Interviewer: What chemical problem does this site on the urease operon 23 kDa accessory protein pose?

Designer: It sets hydrophobic side chains beside the exposed backbone of a glycine-rich stretch, with charges of both signs nearby. All structures and binding outcomes here are computed predictions, not measurements.

Interviewer: The target sequence is: MQSGRVIMIVGNGDVPEGAAATIDAADLVIRFNDCRSVGKGGSRTDIIAVCNTGRPALSMLGGGRWKTSAAVRQARELWSVRSGARFAAMRAALAGTHPDLDDFCDDYTAGFESFARATARKHRVIAAETHDRLERDLARFAPSPYVAPSSGLVVIADIVSSFAAAGDDVVLAGFGHIGWQWHPFAAERRYVDALAAQGRLRRLHPFASSDLPQGA

The starting 71-residue minibinder, our first reference, is: MSLETAKEYFEEVTEAQESVDKLIMELKEEVKKSGGEEAEAIKEMVEIAKKTKMNLSEIKNMLIAEIRKKQ

In silico complex, binder last:
Amino acid sequence: MQSGRVIMIVGNGDVPEGAAATIDAADLVIRFNDCRSVGKGGSRTDIIAVCNTGRPALSMLGGGRWKTSAAVRQARELWSVRSGARFAAMRAALAGTHPDLDDFCDDYTAGFESFARATARKHRVIAAETHDRLERDLARFAPSPYVAPSSGLVVIADIVSSFAAAGDDVVLAGFGHIGWQWHPFAAERRYVDALAAQGRLRRLHPFASSDLPQGA
Amino acid sequence: MSLETAKEYFEEVTEAQESVDKLIMELKEEVKKSGGEEAEAIKEMVEIAKKTKMNLSEIKNMLIAEIRKKQ
Repeated sequence: MQSGRVIMIVGNGDVPEGAAATIDAADLVIRFNDCRSVGKGGSRTDIIAVCNTGRPALSMLGGGRWKTSAAVRQARELWSVRSGARFAAMRAALAGTHPDLDDFCDDYTAGFESFARATARKHRVIAAETHDRLERDLARFAPSPYVAPSSGLVVIADIVSSFAAAGDDVVLAGFGHIGWQWHPFAAERRYVDALAAQGRLRRLHPFASSDLPQGA
Repeated sequence: MSLETAKEYFEEVTEAQESVDKLIMELKEEVKKSGGEEAEAIKEMVEIAKKTKMNLSEIKNMLIAEIRKKQ
């Protein structure tokens, strides 16, 4: 009966007021990249999912203070969200349709693996099958043209379909579904709402106010 | 190596990465102004600079490991 956990997935958007204590009380907290929700979204960080290709990856590994940030120091595990081979296969098509994304497919997975090894952390890459399933499922929600699903959606899909065990309570905070134009955020919102309607996950609801600010 | 020294070196490497970032930004702008063989040569400089950032990243990983051993 009692293998169930509260798994909190905290995106980089606005979190409900008062959410910090609830987030930090979860059994597992997953954050993304530079963990911008730390503060209003609590401080507990067990896993960081990283965008392991392109400019975000190079920025995290090759500069700044990401490696020594409080969230990164605390996390015991890193997840690289992009399958290197899958994204490498996109390079030729993107050169024709999005020439300004010349480095989008540059694969830095090995850099995150090296960092995890040097700091005695687990590192895994989300399976290509998760991406294939997600894009197939997302197609049913009429996505506008896009380059790739957001890293947040990939992690949500992976947790719901394989990582979470029966009885786990999967909870989202910090997902406004707003951002980069080449992520299909409107369809992503509908995809997540459908999972919530099925009881597969739930959105963290504030005591006082809506958790879904629309200003981005 | 002492804890203090390892932390100092980590900061020195971070500053080096920031300088390489500025160079990458400038080189990318120069590519936009260039053509032909010159543009291709500058693109190669950008790729080398990206590799330099990753080599510095590996040094930072080693320094973090030293810091963790000494805490």

What do E11Y and T14W do together?

Designer: On the binder's first helix, Glu11 forms a salt bridge with target Arg65, and Thr14 rests against target Gly64. The mutant ranks far worse, with no reliable placement. Lost charge pairing or bulk against the loop could be responsible.

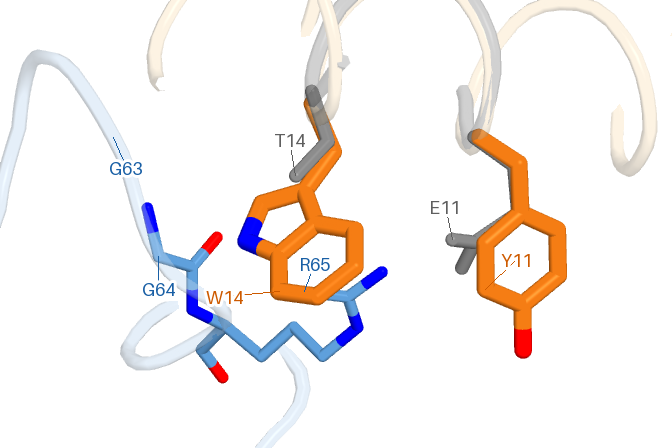
E11Y and T14W overlaid on the reference pose near target Gly63, Gly64 and Arg65, with old side chains gray, new ones orange and target residues blue. Here and below, any dashes link polar atoms that lie close in one sampled model; only those that persist from model to model count as bonds in the text.

Interviewer: And T14W with M54V?

Designer: Thr14 meets target Gly64, while Met54, on the second helix, nestles among target Leu58, Leu61 and Tyr108. This also ranks far worse and leaves the pose uncertain. Tryptophan is a shared suspect, but valine may also underfill the hydrophobic patch.

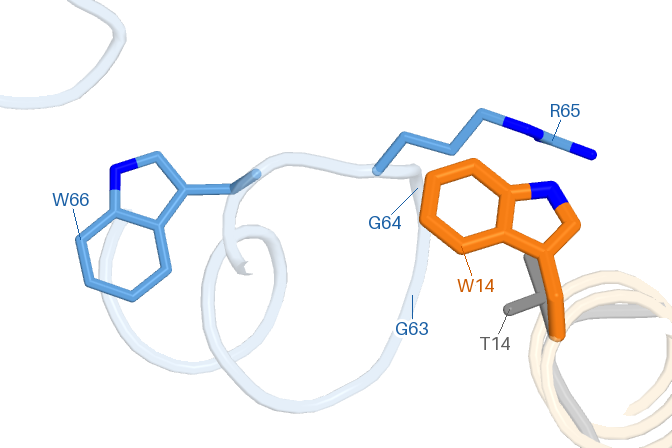
T14W overlaid on the reference pose beside target Gly63 through Trp66.

Interviewer: What about S57L?

Designer: Ser57, on the second helix, hydrogen-bonds to the target's Leu61 backbone and Lys67. Leucine ranks far worse. It lies against target Leu61 and Tyr108 without those bonds, and the binder shifts, breaking its Glu11 salt bridge. This spot probably needs something small and polar.

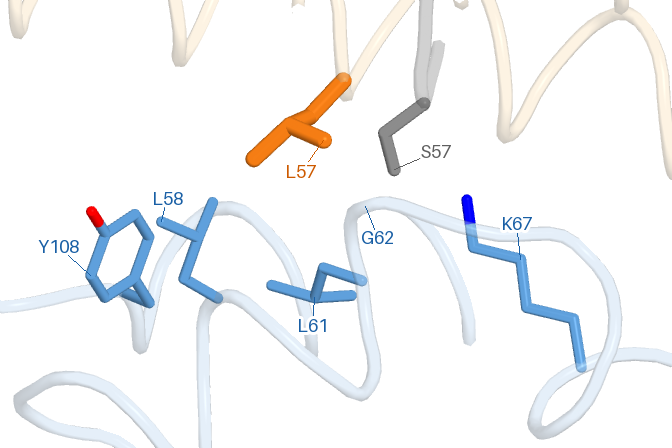
S57L beside target Leu61, Lys67 and Tyr108.

Interviewer: How do K50M and K53Y fare?

Designer: On the same helix, Lys50 pairs with target Asp106, and Lys53 lies across target Leu58 and Gly62. The mutant ranks worse. Methionine reaches target Tyr108 and tyrosine bonds to the backbone of target Leu58 and Gly63, perhaps too little to repay the lost salt bridge.

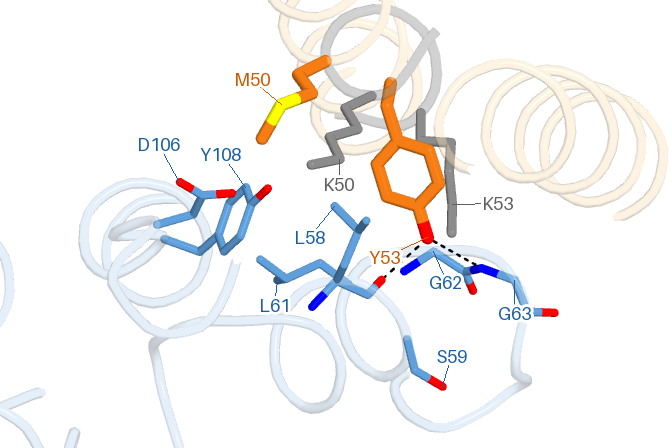
K50M and K53Y near target Leu58, Gly62, Asp106 and Tyr108.

Interviewer: And E11Q with M54R?

Designer: These replace the partner of target Arg65 and the methionine covering target Leu58, Leu61 and Tyr108. The result ranks far worse, without a trustworthy pose. Burying arginine's charge is plausibly costly, though neither edit is isolated.

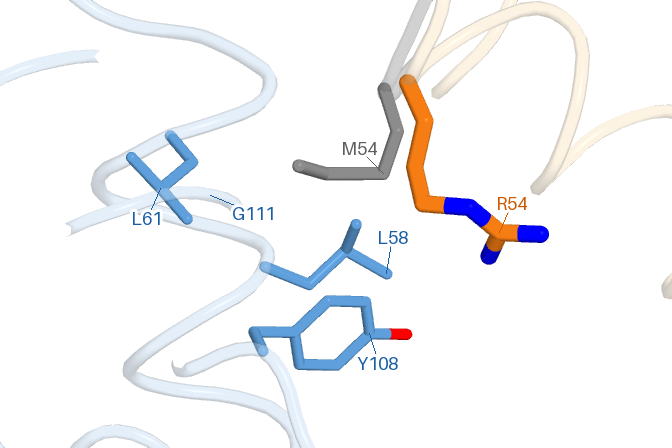
M54R overlaid on the reference pose near target Leu58, Leu61 and Tyr108.

Interviewer: What does K53L do?

Designer: Lys53 touches target Leu58 and Gly62 without a charge partner on the target. The leucine mutant ranks far better and becomes the reference. It keeps those contacts, presumably without the cost of shielding a charge from water. Elsewhere, binder Gln17 and Glu18 gain hydrogen bonds to target backbone, and binder Asp21 pairs with target Arg55.

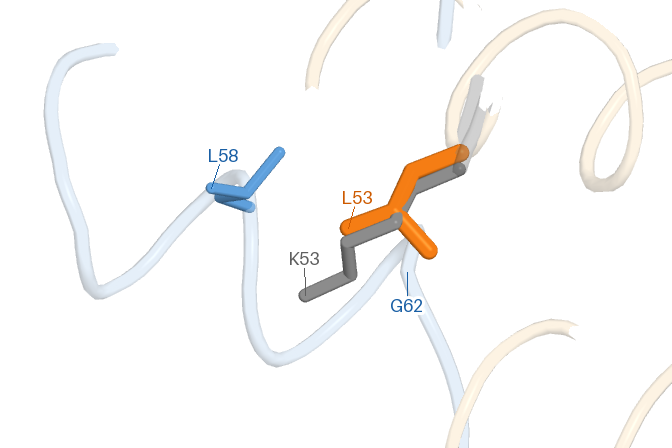
K53L against target Leu58 and Gly62.

Interviewer: How about E58H?

Designer: Glu58, on the second helix, hydrogen-bonds to target Ser114. Histidine ranks worse despite keeping that bond, so the local contacts don't explain the drop.

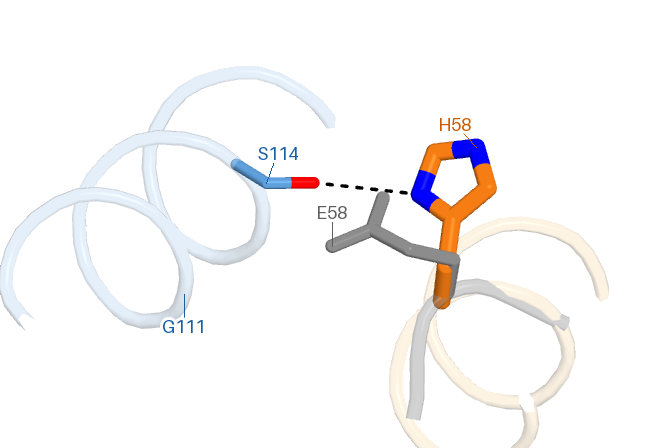
E58H near target Gly111 and Ser114.

Interviewer: What happens with S57N and R68V?

Designer: Ser57 bonds to target Leu61 and Lys67. Arg68, near the end of the second helix, rests on target Thr119 and bonds to its backbone, close to the positive charge of target Arg121. Together the edits rank far worse. Asparagine keeps a bond to target Lys67 but loses the one to Leu61, while valine makes no lasting contact. Even a polar replacement may be too large at position 57, though either edit could be responsible.

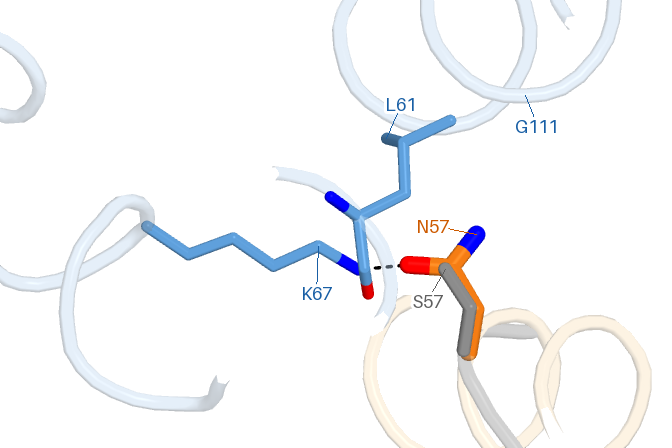
S57N beside target Leu61, Lys67 and Gly111.

Interviewer: And E58S with A65L?

Designer: Glu58 has its bond to target Ser114, while Ala65 only grazes target Ala118. This mutant ranks worse. Serine seems too short to hold the bond, and leucine gains no real contact.

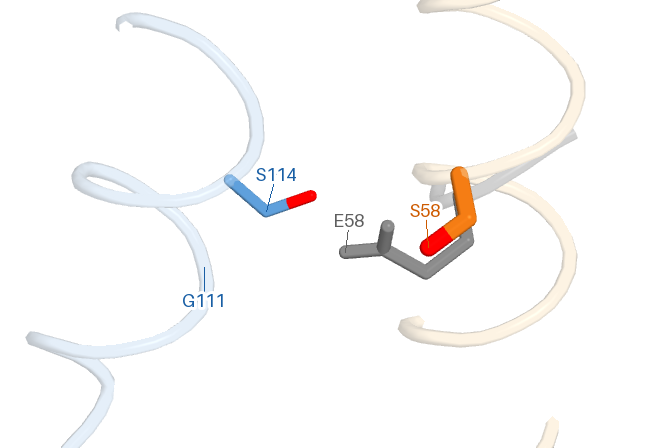
E58S near target Gly111 and Ser114.

Interviewer: What comes of I64L with R68Q?

Designer: Ile64, on the second helix, sits against target Lys67, Thr68 and Phe115, and Arg68 holds target Thr119 near Arg121. The mutant ranks better, so both edits join the reference. Leucine covers target Lys67, Phe115 and Thr119, and glutamine stays on Thr119 without the backbone bond. Relief from charge repulsion may help, as may leucine's different shape.

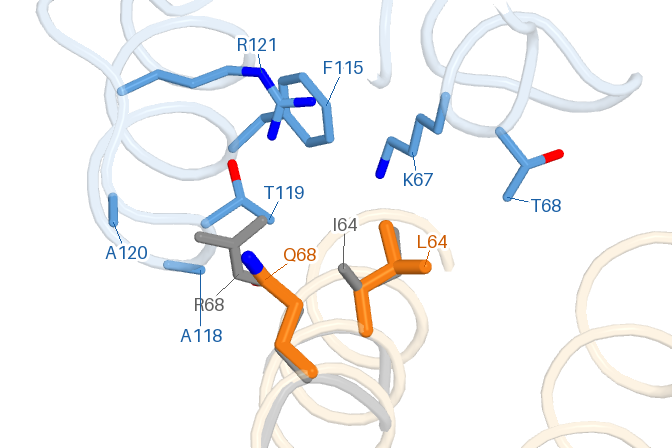
I64L and R68Q beside target Lys67, Phe115, Thr119 and Arg121.

Interviewer: How do Q17G and M25D fare?

Designer: Both sit on the first helix. Gln17 lies along target Gly62 and Gly63 and bonds to the backbone of target Leu61 and Gly63, while Met25 just brushes target Arg55. This pair ranks better and is carried forward. Glycine gives up nearly all that contact, but Asp25 forms a salt bridge with target Arg55, and binder Asp21 gains hydrogen bonds to target Arg55 and Ser59. The new charge pair could explain the gain, or glycine may let the helix settle differently.

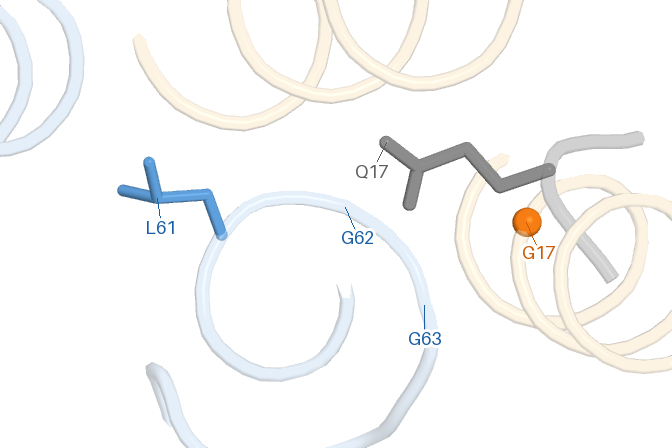
Q17G facing target Leu61, Gly62 and Gly63.

Interviewer: What about A65S and Q68L?

Designer: Ala65 hardly reaches target Ala118, and Gln68 leans on target Thr119. The ranking is essentially unchanged, and the reference stays. Both replacements keep the same contacts, suggesting some tolerance at this edge of the interface.

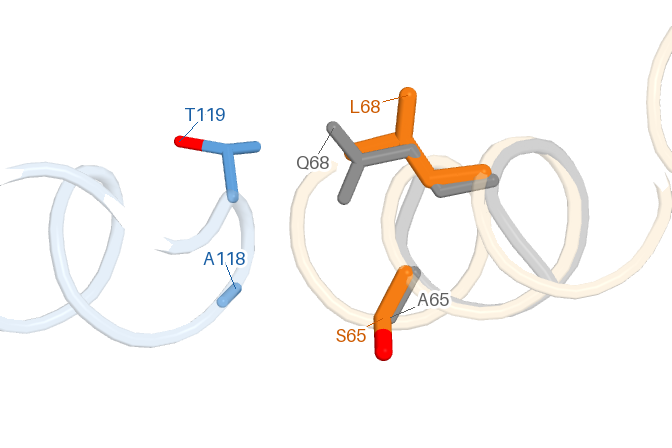
A65S and Q68L near target Ala118 and Thr119.

Interviewer: And E18N with N61R?

Designer: Glu18, on the first helix, now pairs with target Arg65. Asn61, on the second, hydrogen-bonds to target Lys67 and Ser114 and touches target Phe115 and Ala118. The mutant ranks far worse. Asn18 only skims target Gly63 and Gly64, and Arg61 lies on target Ser114 and Ala118 with neither hydrogen bond. Both edits remove polar links, so both may contribute.

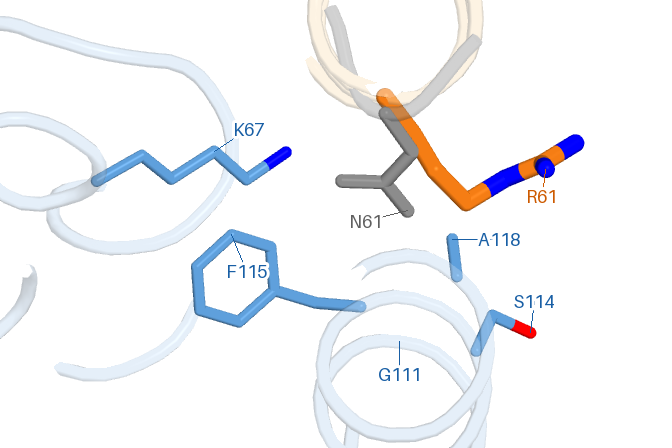
N61R among target Lys67, Ser114, Phe115 and Ala118.

Interviewer: What does L64M do?

Designer: Leu64 covers target Lys67, Phe115 and Thr119. Methionine ranks about level, so leucine stays. The same three target residues remain covered, and either hydrophobic side chain appears to fit.

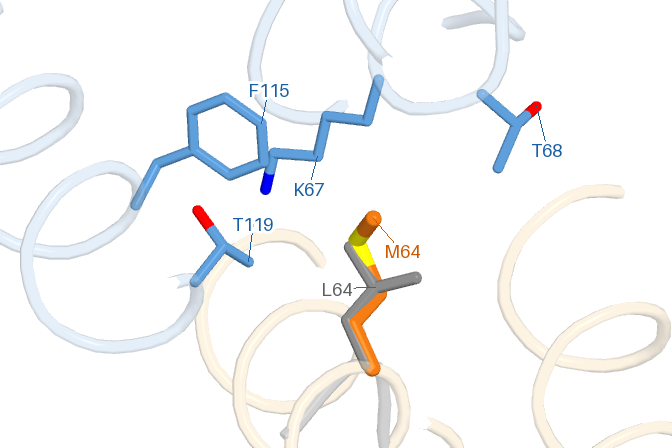
L64M against target Lys67, Phe115 and Thr119.

Interviewer: How about K60Y?

Designer: Lys60, on the second helix, hydrogen-bonds to the backbone of target Gly64. With tyrosine, the design ranks worse. The bond remains and contact with target Lys67 is added, so the contacts offer no clear explanation.

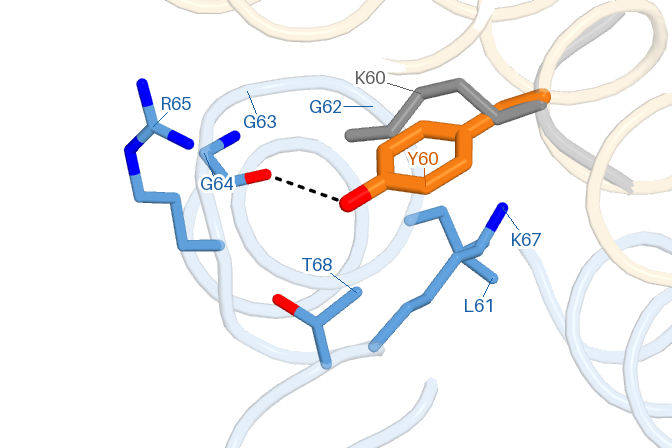
K60Y beside target Gly64 and Lys67.

Interviewer: And D21Y with K50R?

Designer: Asp21 pairs with target Arg55, bonds to target Ser59 and touches target Gly63. Lys50 lies on target Leu58 and pairs with target Asp103 and Asp106. The mutant ranks about the same, and neither edit is kept. Tyrosine hydrogen-bonds to target Arg55 and spreads over target Leu58, Ser59 and Gly63, while arginine pairs with target Asp102 and Asp103. Added packing may offset the salt bridge lost at position 21.

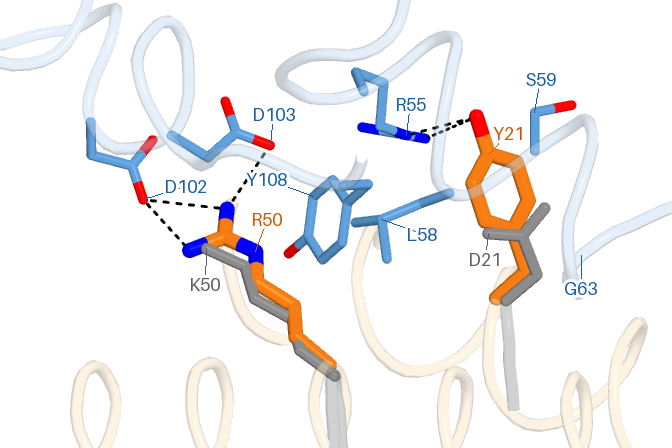
D21Y and K50R near target Arg55, Leu58, Ser59, Asp102 and Asp103.

Interviewer: Which design stands as the best overall?

Designer: The reference carrying Q17G, M25D, K53L, I64L and R68Q. It ranks far better than the start, with a confidently predicted interface. Its sequence is: MSLETAKEYFEEVTEAGESVDKLIDELKEEVKKSGGEEAEAIKEMVEIAKKTLMNLSEIKNMLLAEIQKKQ

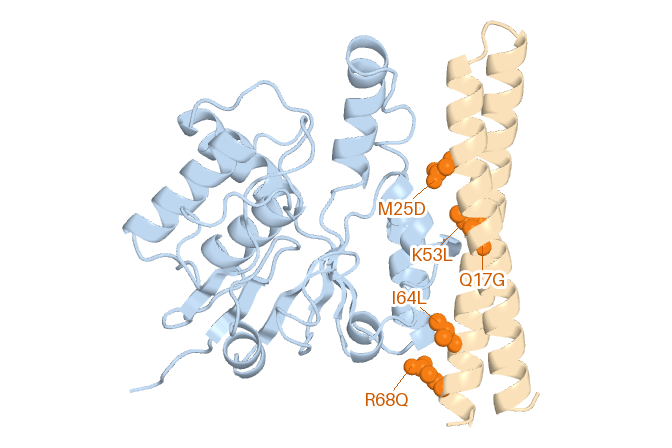
The whole final complex, with the target pale blue, the binder pale orange and side chains that differ from the start as orange spheres.

Interviewer: What does this target want from a binder?

Designer: The predictions favor hydrophobic cover from binder Leu53 and Met54 around target Leu58, and leucine or methionine at position 64 against target Phe115. Between these, they favor compact polar residues, binder Ser57 and Asn61, bonding to target Lys67, with binder Glu58 and Lys60 retained.

Around that center they favor complementary charges: binder Glu11 and Glu18 toward target Arg65, binder Asp25 and Asp21 toward target Arg55, and a positive residue at position 50 toward the target's aspartates. Binder positions 21, 65 and 68 show some latitude. Many of these preferences rest on paired edits and remain tentative. The predictions argue against bulk at binder positions 14 and 57, and against positive charge on the hydrophobic patch.